How can an antibody grip a helical surface where greasy side chains lie among charged ones? Covering hydrocarbon is rewarding, but burying a charge without a partner is costly. That is the problem posed by the small terminase subunit of an unclassified Caudoviricetes phage. All structures and outcomes here are computed by a structural model, and remain unverified by measurement.

The target: MINHYARATPNTRQGKLIEKAMEQAVKETAIKHGNYRDRLQAIELLFFEGYSVPKVSMILSFSERTIQRWKIDFVNSVGKNAGF

The starting antibody Fv: VH: QVQLQQPGAELVKPGASVKLSCKASGYLFSFFNIHWVKQRPGRGLEWIGRIEVADDSTAYNEKFKSKATLTVDKPSSTAYMALSSLTSADSAVYYCARSLQYVPSNLRYWGQGTTLTVSS VL: QAVVTQESALTTSPGETVTLTCRSSTGAITTANYANWVQEKPDHLFTGLIGGMLVQFPGVPARFSGSLIGDKAALTITGGQTEDEAIYFCALLLSDQWVFGGGTKLTVL

A model of the two together, with the target as the first chain:
Amino acid sequence: MINHYARATPNTRQGKLIEKAMEQAVKETAIKHGNYRDRLQAIELLFFEGYSVPKVSMILSFSERTIQRWKIDFVNSVGKNAGF
Amino acid sequence: QVQLQQPGAELVKPGASVKLSCKASGYLFSFFNIHWVKQRPGRGLEWIGRIEVADDSTAYNEKFKSKATLTVDKPSSTAYMALSSLTSADSAVYYCARSLQYVPSNLRYWGQGTTLTVSS
Amino acid sequence: QAVVTQESALTTSPGETVTLTCRSSTGAITTANYANWVQEKPDHLFTGLIGGMLVQFPGVPARFSGSLIGDKAALTITGGQTEDEAIYFCALLLSDQWVFGGGTKLTVL
């Protein structure tokens, strides 16, 4: 669901809600984590460029487990901000 | 498809002001920031500054701080750079480029540039 | 004022490997400087090739690679093509500002 909205947000009430939740999740990542630049680079590659976890792991030189954790943290932040 | 659309040319008189536009499409505008870059023949590229679309915060190269003002209009997905007190030294091609909000690492997408001519 | 220095011009031939370099007056270039390589083709057509992680952006031909070599950033074109004739700019993030090199004009003969 997040991948769908990250690349082409529908002009609907739900689409605008998810867009705002993603915007807030990016802001929260920047505030909450000292390594926010690495995390947001992973999020850009995963969700906006559509790379797989293994590919992002290779590009950024972090373990797949780390990339997967950062992906999950972001998805959870988006869900919280969207009221899931 | 990510696109940054800029007008091809602007002609203005010395002493005037101009507002250059950069219309974004194909992506979530508020997730990214917009950089502005000046190109003069034989002088390479100069970074002017950036604007964070989500909160309108700006950072400027000190050389341009009294010359350039960066703004955005979120409803139209358009970034603007106003240049004041124009002189012939301001004649250049001006580009916008995109990077992810808070992550300055990638300058992948560029506008086609606006050629500004300051001529009496 | 930080200065980013590149070769002004290089000449290569189709099929040859060529390496463009980028040096900072502030010291050794590290991953924290997010070296980008940007290609300018005729009519001011700018396209990012290599991002700050030293890997080509999606859709960029595999012959383009970015690296750090000694104190410098490098763009290597393995098996250059005639369409690679362009100007290549290095961009470094230095003290939270982008600083561009003077550009390298690559000629492919």
């Amino acid at each position: 669901m997040i991948n769908h909205y990250a690349r082409a947000t529908p002009n609907t009430r739900q689409g605008k809600l998810i867009e705002k939740a993603m915007e807030q999740a990016v802001k929260e990542t920047a505030i909450k984590h000292g390594n926010y630049r690495d995390r947001l680079q992973a999020i850009e590659l995963l969700f906006f460029e559509g790379y797989s976890v293994p590919k992002v792991s290779m590009i950024l030189s972090f373990s797949e487990r780390t990339i997967q954790r950062w992906k999950i943290d972001f998805v959870n932040s988006v869900g919280k901000n969207a009221g899931f | 498809q990510v696109q940054l659309q800029q007008p091809g040319a602007e002609l203005v008189k010395p002493g005037a002001s101009v507002k250059l536009s950069c219309k974004a499409s194909g992506y979530l505008f508020s997730f990214f920031n917009i950089h502005w870059v000046k190109q003069r023949p034989g002088r390479g590229l100069e970074w002017i500054g950036r604007i964070e679309v989500a909160d309108d915060s700006t950072a400027y190269n000190e050389k341009f701080k009294s010359k350039a003002t960066l703004t955005v209009d979120k409803p139209s997905s358009t970034a603007y750079m106003a240049l004041s007190s124009l002189t012939s030294a301001d004649s250049a091609v001006y580009y916008c480029a995109r990077s992810l909000q808070y992550v300055p690492s990638n300058l992948r997408y560029w506008g086609q540039g606006t050629t500004l001519t300051v001529s009496s | 004022q930080a200065v980013v220095t590149q070769e002004s011009a290089l000449t290569t031939s189709p099929g040859e490997t060529v390496t463009l370099t980028c040096r900072s007056s502030t010291g050794a270039i590290t991953t924290a400087n997010y070296a980008n390589w940007v290609q300018e083709k005729p009519d001011h057509l700018f396209t990012g090739l290599i991002g700050g992680m030293l890997v080509q952006f999606p859709g960029v031909p595999a012959r383009f690679s970015g690296s750090l070599i000694g104190d410098k950033a490098a763009l290597t074109i393995t098996g250059g093509q005639t369409e690679d004739e362009a100007i290549y700019f290095c961009a470094l993030l230095l003290s939270d500002q982008w600083v561009f090199g003077g550009g390298t004009k690559l000629t492919v003969l």

Binder residues are marked HC (heavy chain) or LC (light chain), numbered sequentially along each; unmarked residues are the target's. Each step is compared with the baseline, the best design so far.

What happens with HC Y102K, in CDR-H3? Prediction: the modelled interface is about as good. The tyrosine lies against V26, A30, Y36 and L40, which lysine only grazes. New contacts, HC F31 with F74 and HC Q101 with V26, may compensate. The baseline stays.

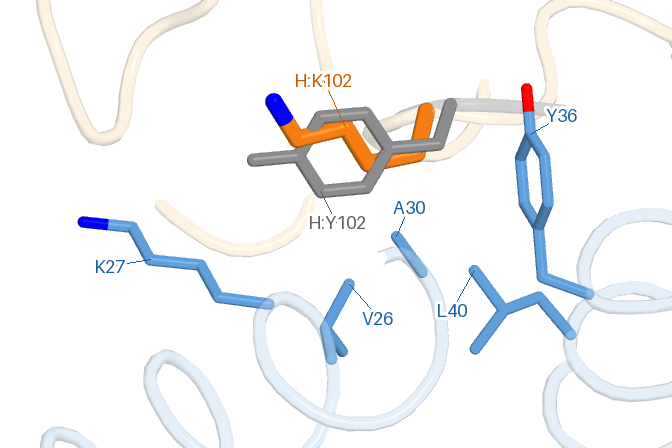
HC Y102K near V26, A30, Y36 and L40, with the old side chain gray, the new one orange and the target blue. The close-ups each come from a single predicted structure, whose polar contacts are dashed; only those that persist from model to model count as bonds in the text.

How about HC L100I with HC Y109S, both in CDR-H3? Prediction: the pair is harmless, but is not kept. Isoleucine covers L40 and E44 just as its isomer does, and the lost tyrosine was only brushing E49.

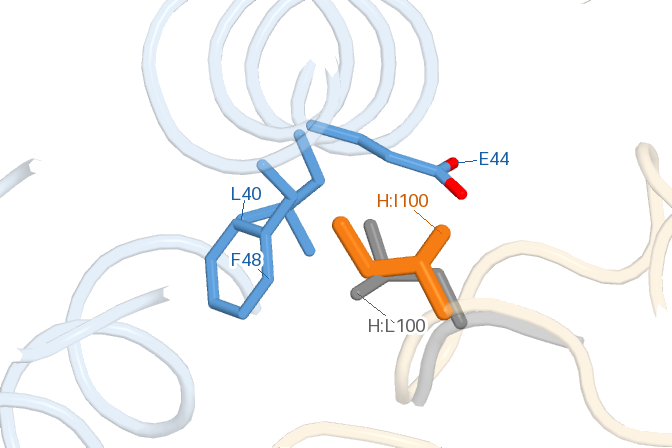
HC L100I with L40, E44 and F48.

What follows from HC L100A together with LC Q56P, in CDR-L2? Prediction: the modelled interface improves greatly, giving a new baseline. The pose shifts. Alanine keeps E44 but releases L40, and LC P56 makes a backbone hydrogen bond to Y51, which glutamine hardly reached. HC Q101 and HC Y102 gain backbone hydrogen bonds to E44 and Q41 respectively, and HC R98 pairs with E49, while HC Y102 leaves V26 and A30. A smaller side chain may let CDR-H3 settle against the helix, and proline may steady CDR-L2, but their shares cannot be separated.

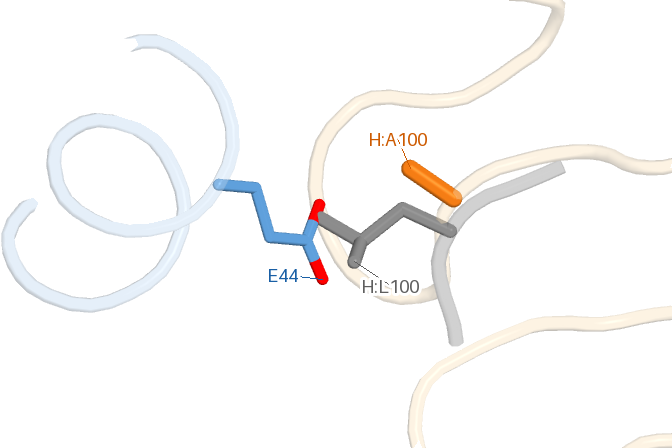
HC L100A beside E44, with the old binder overlaid on the new pose.

What do HC Y102D and LC M53F, in CDR-L2, do together? Prediction: the modelled interface deteriorates sharply, and no reliable pose emerges. In the baseline, the tyrosine spans Y36, R37, L40, Q41 and E44, and the methionine meets I59. Aspartate could repel E44, or the rigid phenyl ring could fit poorly; either might be responsible.

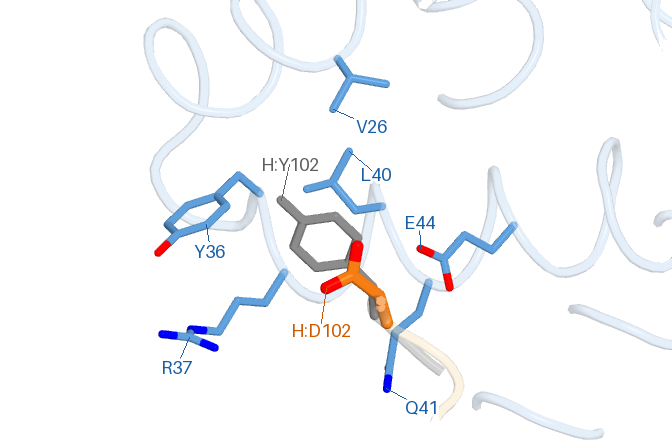
HC Y102D with V26, Y36, R37, L40, Q41 and E44.

And HC N106D, in CDR-H3? Prediction: the replacement is harmful. Asparagine sits at the fringe of L45 and E49. Aspartate has nearly the same shape but brings a negative charge close to E49, so repulsion is the likely cause.

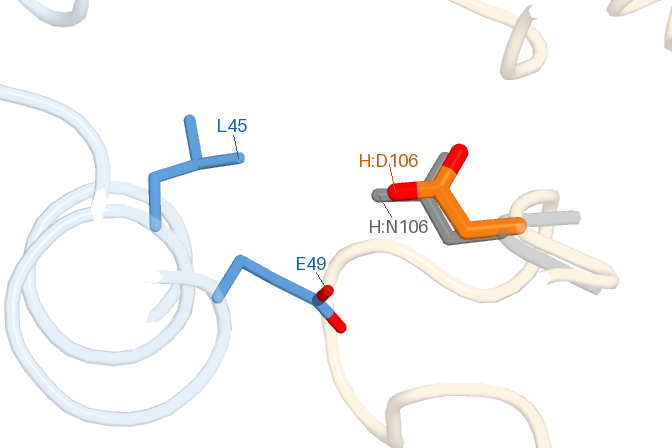
HC N106D near L45 and E49.

Does HC D56G, in CDR-H2, matter? Prediction: it makes no real difference. Neither aspartate nor glycine holds a steady contact with the target, and the baseline stands.

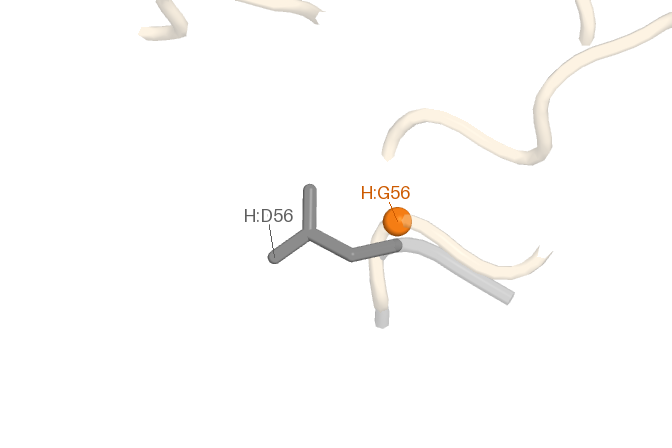
HC D56G, with no target residue close enough to draw.

What comes of HC F29S, in CDR-H1, with LC F57V, in CDR-L2? Prediction: computed binding is weaker. Serine gains a hydrogen bond to E23, where phenylalanine had no lasting contact, and valine loses a light touch on E49. The pose shifts: HC L28 leaves E19, and HC F31 leaves M22 and F48. Other residues move onto those last two, apparently without making up the loss. Perhaps one of the removed rings supports its loop.

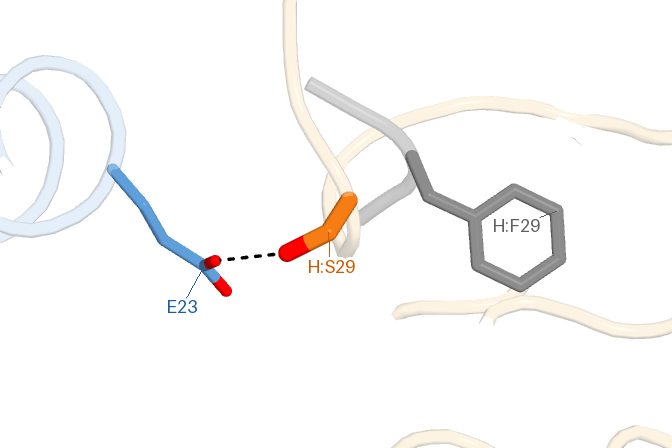
HC F29S beside E23, with the old binder overlaid on the new pose.

How does HC R108M, in CDR-H3, fare? Prediction: the modelled interface deteriorates. Arginine forms a salt bridge with E49 and a hydrogen bond to its backbone. Methionine is long but uncharged, cannot donate that bond, and finds no steady partner, which plausibly explains the loss.

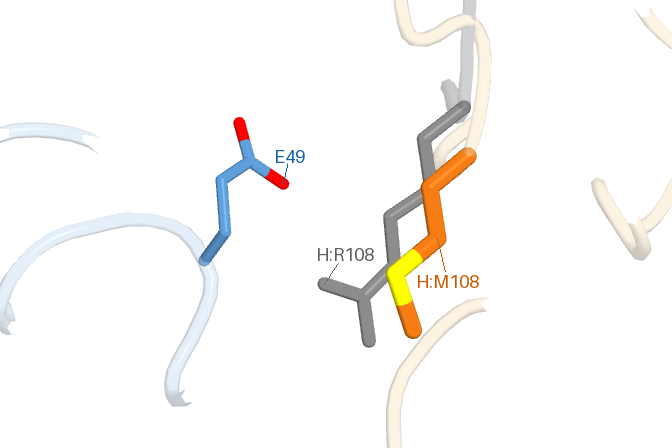
HC R108M near E49.

What about LC V55S, in CDR-L2? Prediction: the effect is neutral. Valine rests on Y51 and I59; serine keeps only I59, while LC P58 picks up E49 and G50. The exchange seems even, and valine stays.

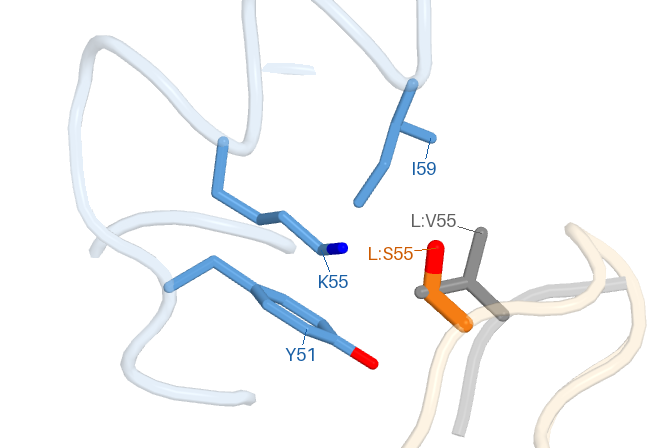
LC V55S with Y51, K55 and I59.

What if the replacement is LC M53G? Prediction: it is harmless, though not adopted. Methionine's contact with I59 fades, and the backbone hydrogen bond to Y51 passes from LC P56 to LC V55. The loop seems able to manage without this side chain.

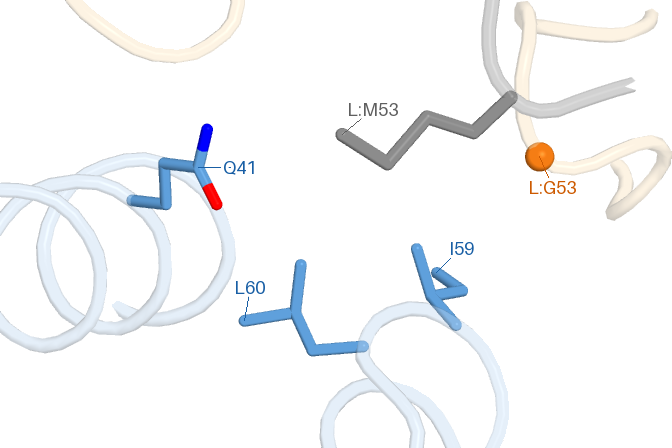
LC M53G with Q41, I59 and L60.

Does LC V55W change anything? Prediction: computed binding is about level. Tryptophan trades Y51 for K55 and M58 while keeping I59, and LC P58 again gains E49 and G50. The larger footprint brings no advantage, so the baseline holds.

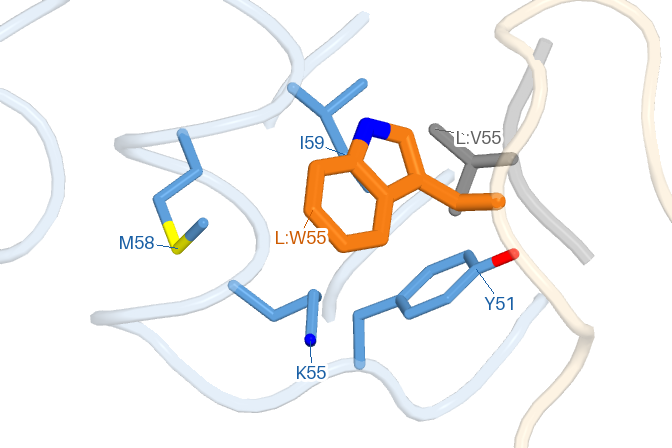
LC V55W with Y51, K55, M58 and I59.

Where does HC A100P lead? Prediction: the modelled interface improves, and proline enters the baseline. Both residues lie against E44, so contacts do not explain the gain. Proline restricts the backbone and may hold CDR-H3 in a shape that suits the helix.

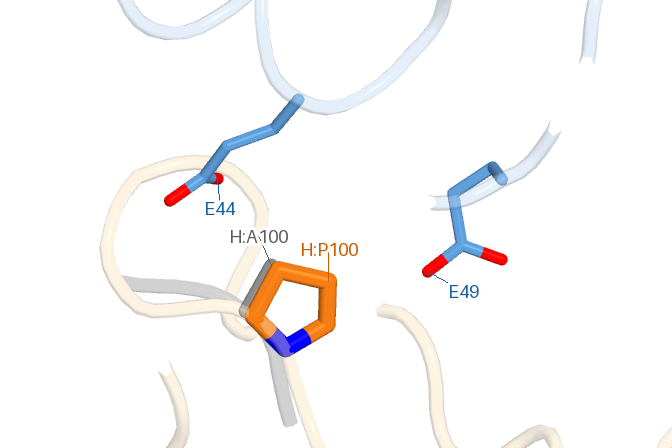
HC A100P near E44 and E49.

What is the effect of HC L28M, in CDR-H1? Prediction: little changes, and leucine remains. Both side chains reach A6, E19 and M22, with methionine exchanging P10 for Y5 and I18. This patch appears to accept either hydrophobic shape.

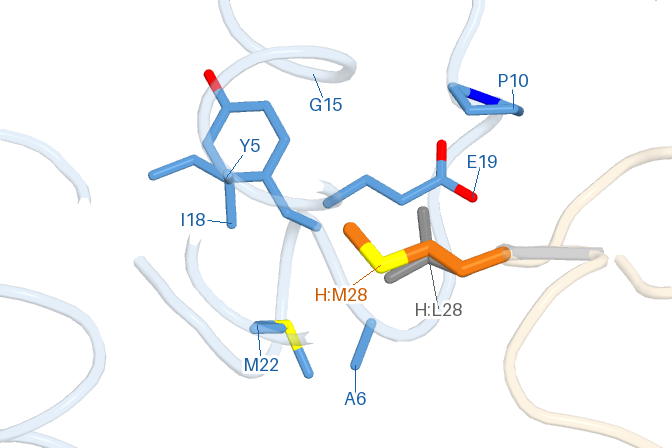
HC L28M with Y5, A6, P10, I18, E19 and M22.

How do LC P56A and LC F57K act together? Prediction: the pair is harmful. Alanine preserves the backbone hydrogen bond to Y51, but lysine, despite its charge, misses E49, which phenylalanine brushed. HC R108 loses its bonds to E49, and HC P100 leaves E44. Either replacement might unsettle the neighbouring CDR-H3.

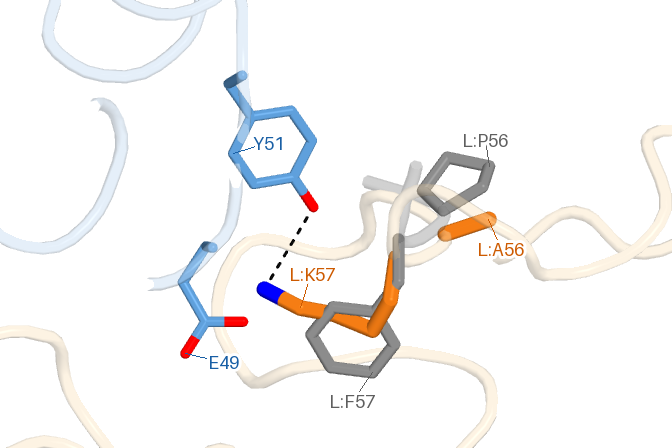
LC P56A and LC F57K near E49 and Y51.

What happens when HC S105T, in CDR-H3, accompanies LC V55S? Prediction: computed binding is stronger, and both are carried forward. Neither residue at HC 105 steadily touches the target, and LC S55 retains valine's contacts with Y51 and I59. LC M53 gains Q41 as HC Y102 stops packing there, and LC F57 settles onto E49. LC V55S alone was neutral on an earlier baseline, so threonine may help indirectly, but it is never tested alone.

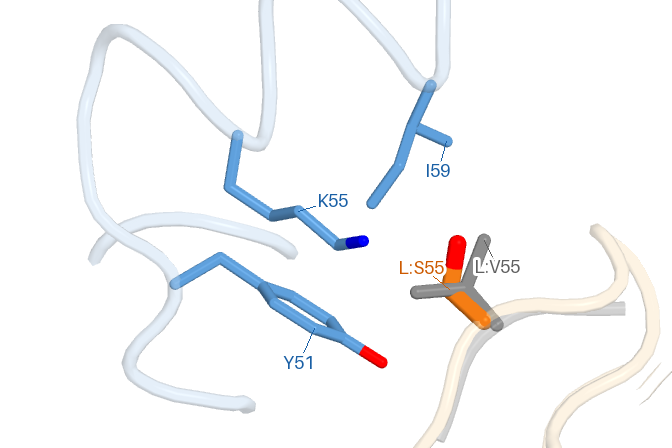
LC V55S with Y51, K55 and I59.

And HC P100A with HC N106D? Prediction: the modelled interface deteriorates severely. Alanine still meets E44, while aspartate loses asparagine's slight contact with L45 and E49. LC M53 leaves Q41 and LC F57 leaves E49, although HC R98 gains a salt bridge to E49. Each residue fared worse in its earlier single comparison, so a looser loop and an unwelcome charge probably add up.

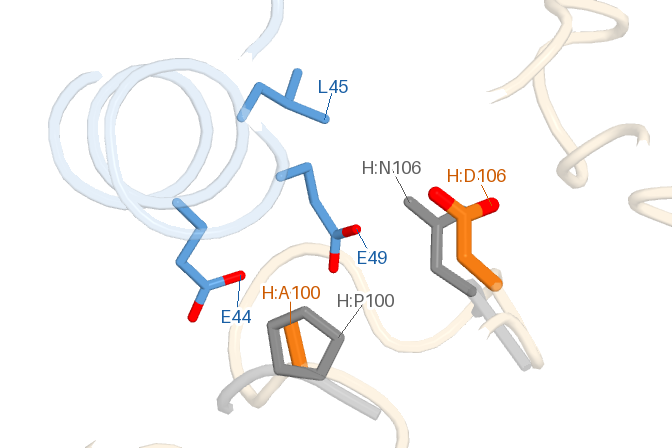
HC P100A and HC N106D near E44, L45 and E49.

What of HC L28F with LC L93W, in CDR-L3? Prediction: the pair is harmless, and the baseline is unchanged. Phenylalanine adds A6, P10, G15 and I18 to leucine's E19 and M22, while neither residue at LC 93 engages the target. Wider coverage again brings no evident benefit.

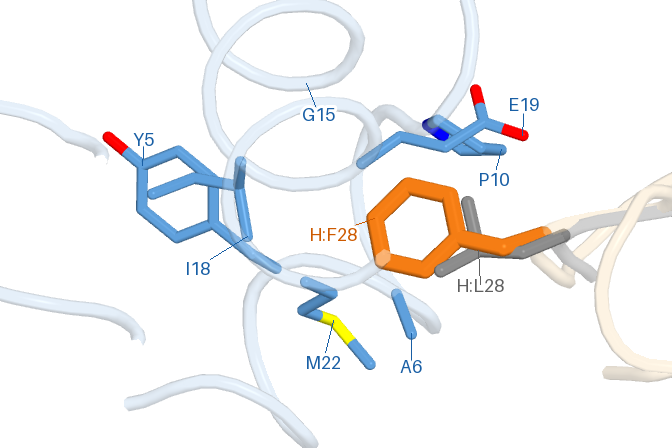
HC L28F with A6, P10, G15, I18, E19 and M22.

The best design overall carries HC L100P, HC S105T, LC V55S and LC Q56P. Its modelled interface is confident and far better than the starting one.

Its sequence: VH: QVQLQQPGAELVKPGASVKLSCKASGYLFSFFNIHWVKQRPGRGLEWIGRIEVADDSTAYNEKFKSKATLTVDKPSSTAYMALSSLTSADSAVYYCARSPQYVPTNLRYWGQGTTLTVSS VL: QAVVTQESALTTSPGETVTLTCRSSTGAITTANYANWVQEKPDHLFTGLIGGMLSPFPGVPARFSGSLIGDKAALTITGGQTEDEAIYFCALLLSDQWVFGGGTKLTVL

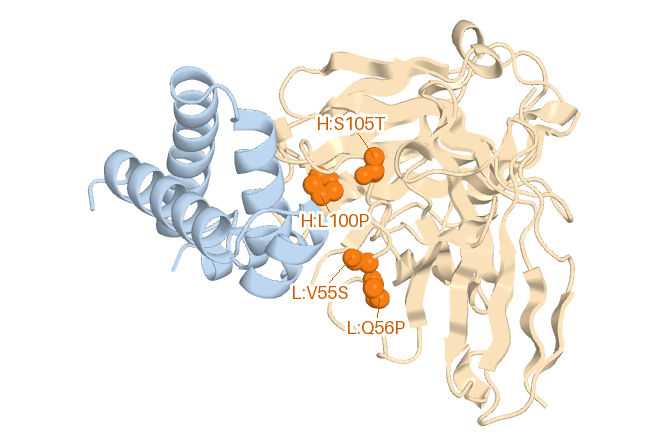
The final complex, with the target pale blue, the binder pale orange and side chains that differ from the start as orange spheres.

So what does this target want? The predictions favor a CDR-H3 that lies along Q41 and E44, with backbone hydrogen bonds from HC 101 to 103, compact, rigid proline at HC 100, and HC Y102 covering L40. They favor arginine at HC 108 to pair with E49. On one flank, HC F31 and HC F32 cover F48, and HC 28 accepts several hydrophobic side chains against M22. On the other, CDR-L2 hydrogen-bonds to Y51 through its backbone, and designs keeping both LC P56 and LC F57 fare better than those replacing them. LC 55 tolerates small or large residues, with serine in the best design.

The predictions argue against a negative charge at HC 106, against stripping E49 of its arginine, and against combining HC Y102D with LC M53F. Extra bulk at the edges earns nothing by itself.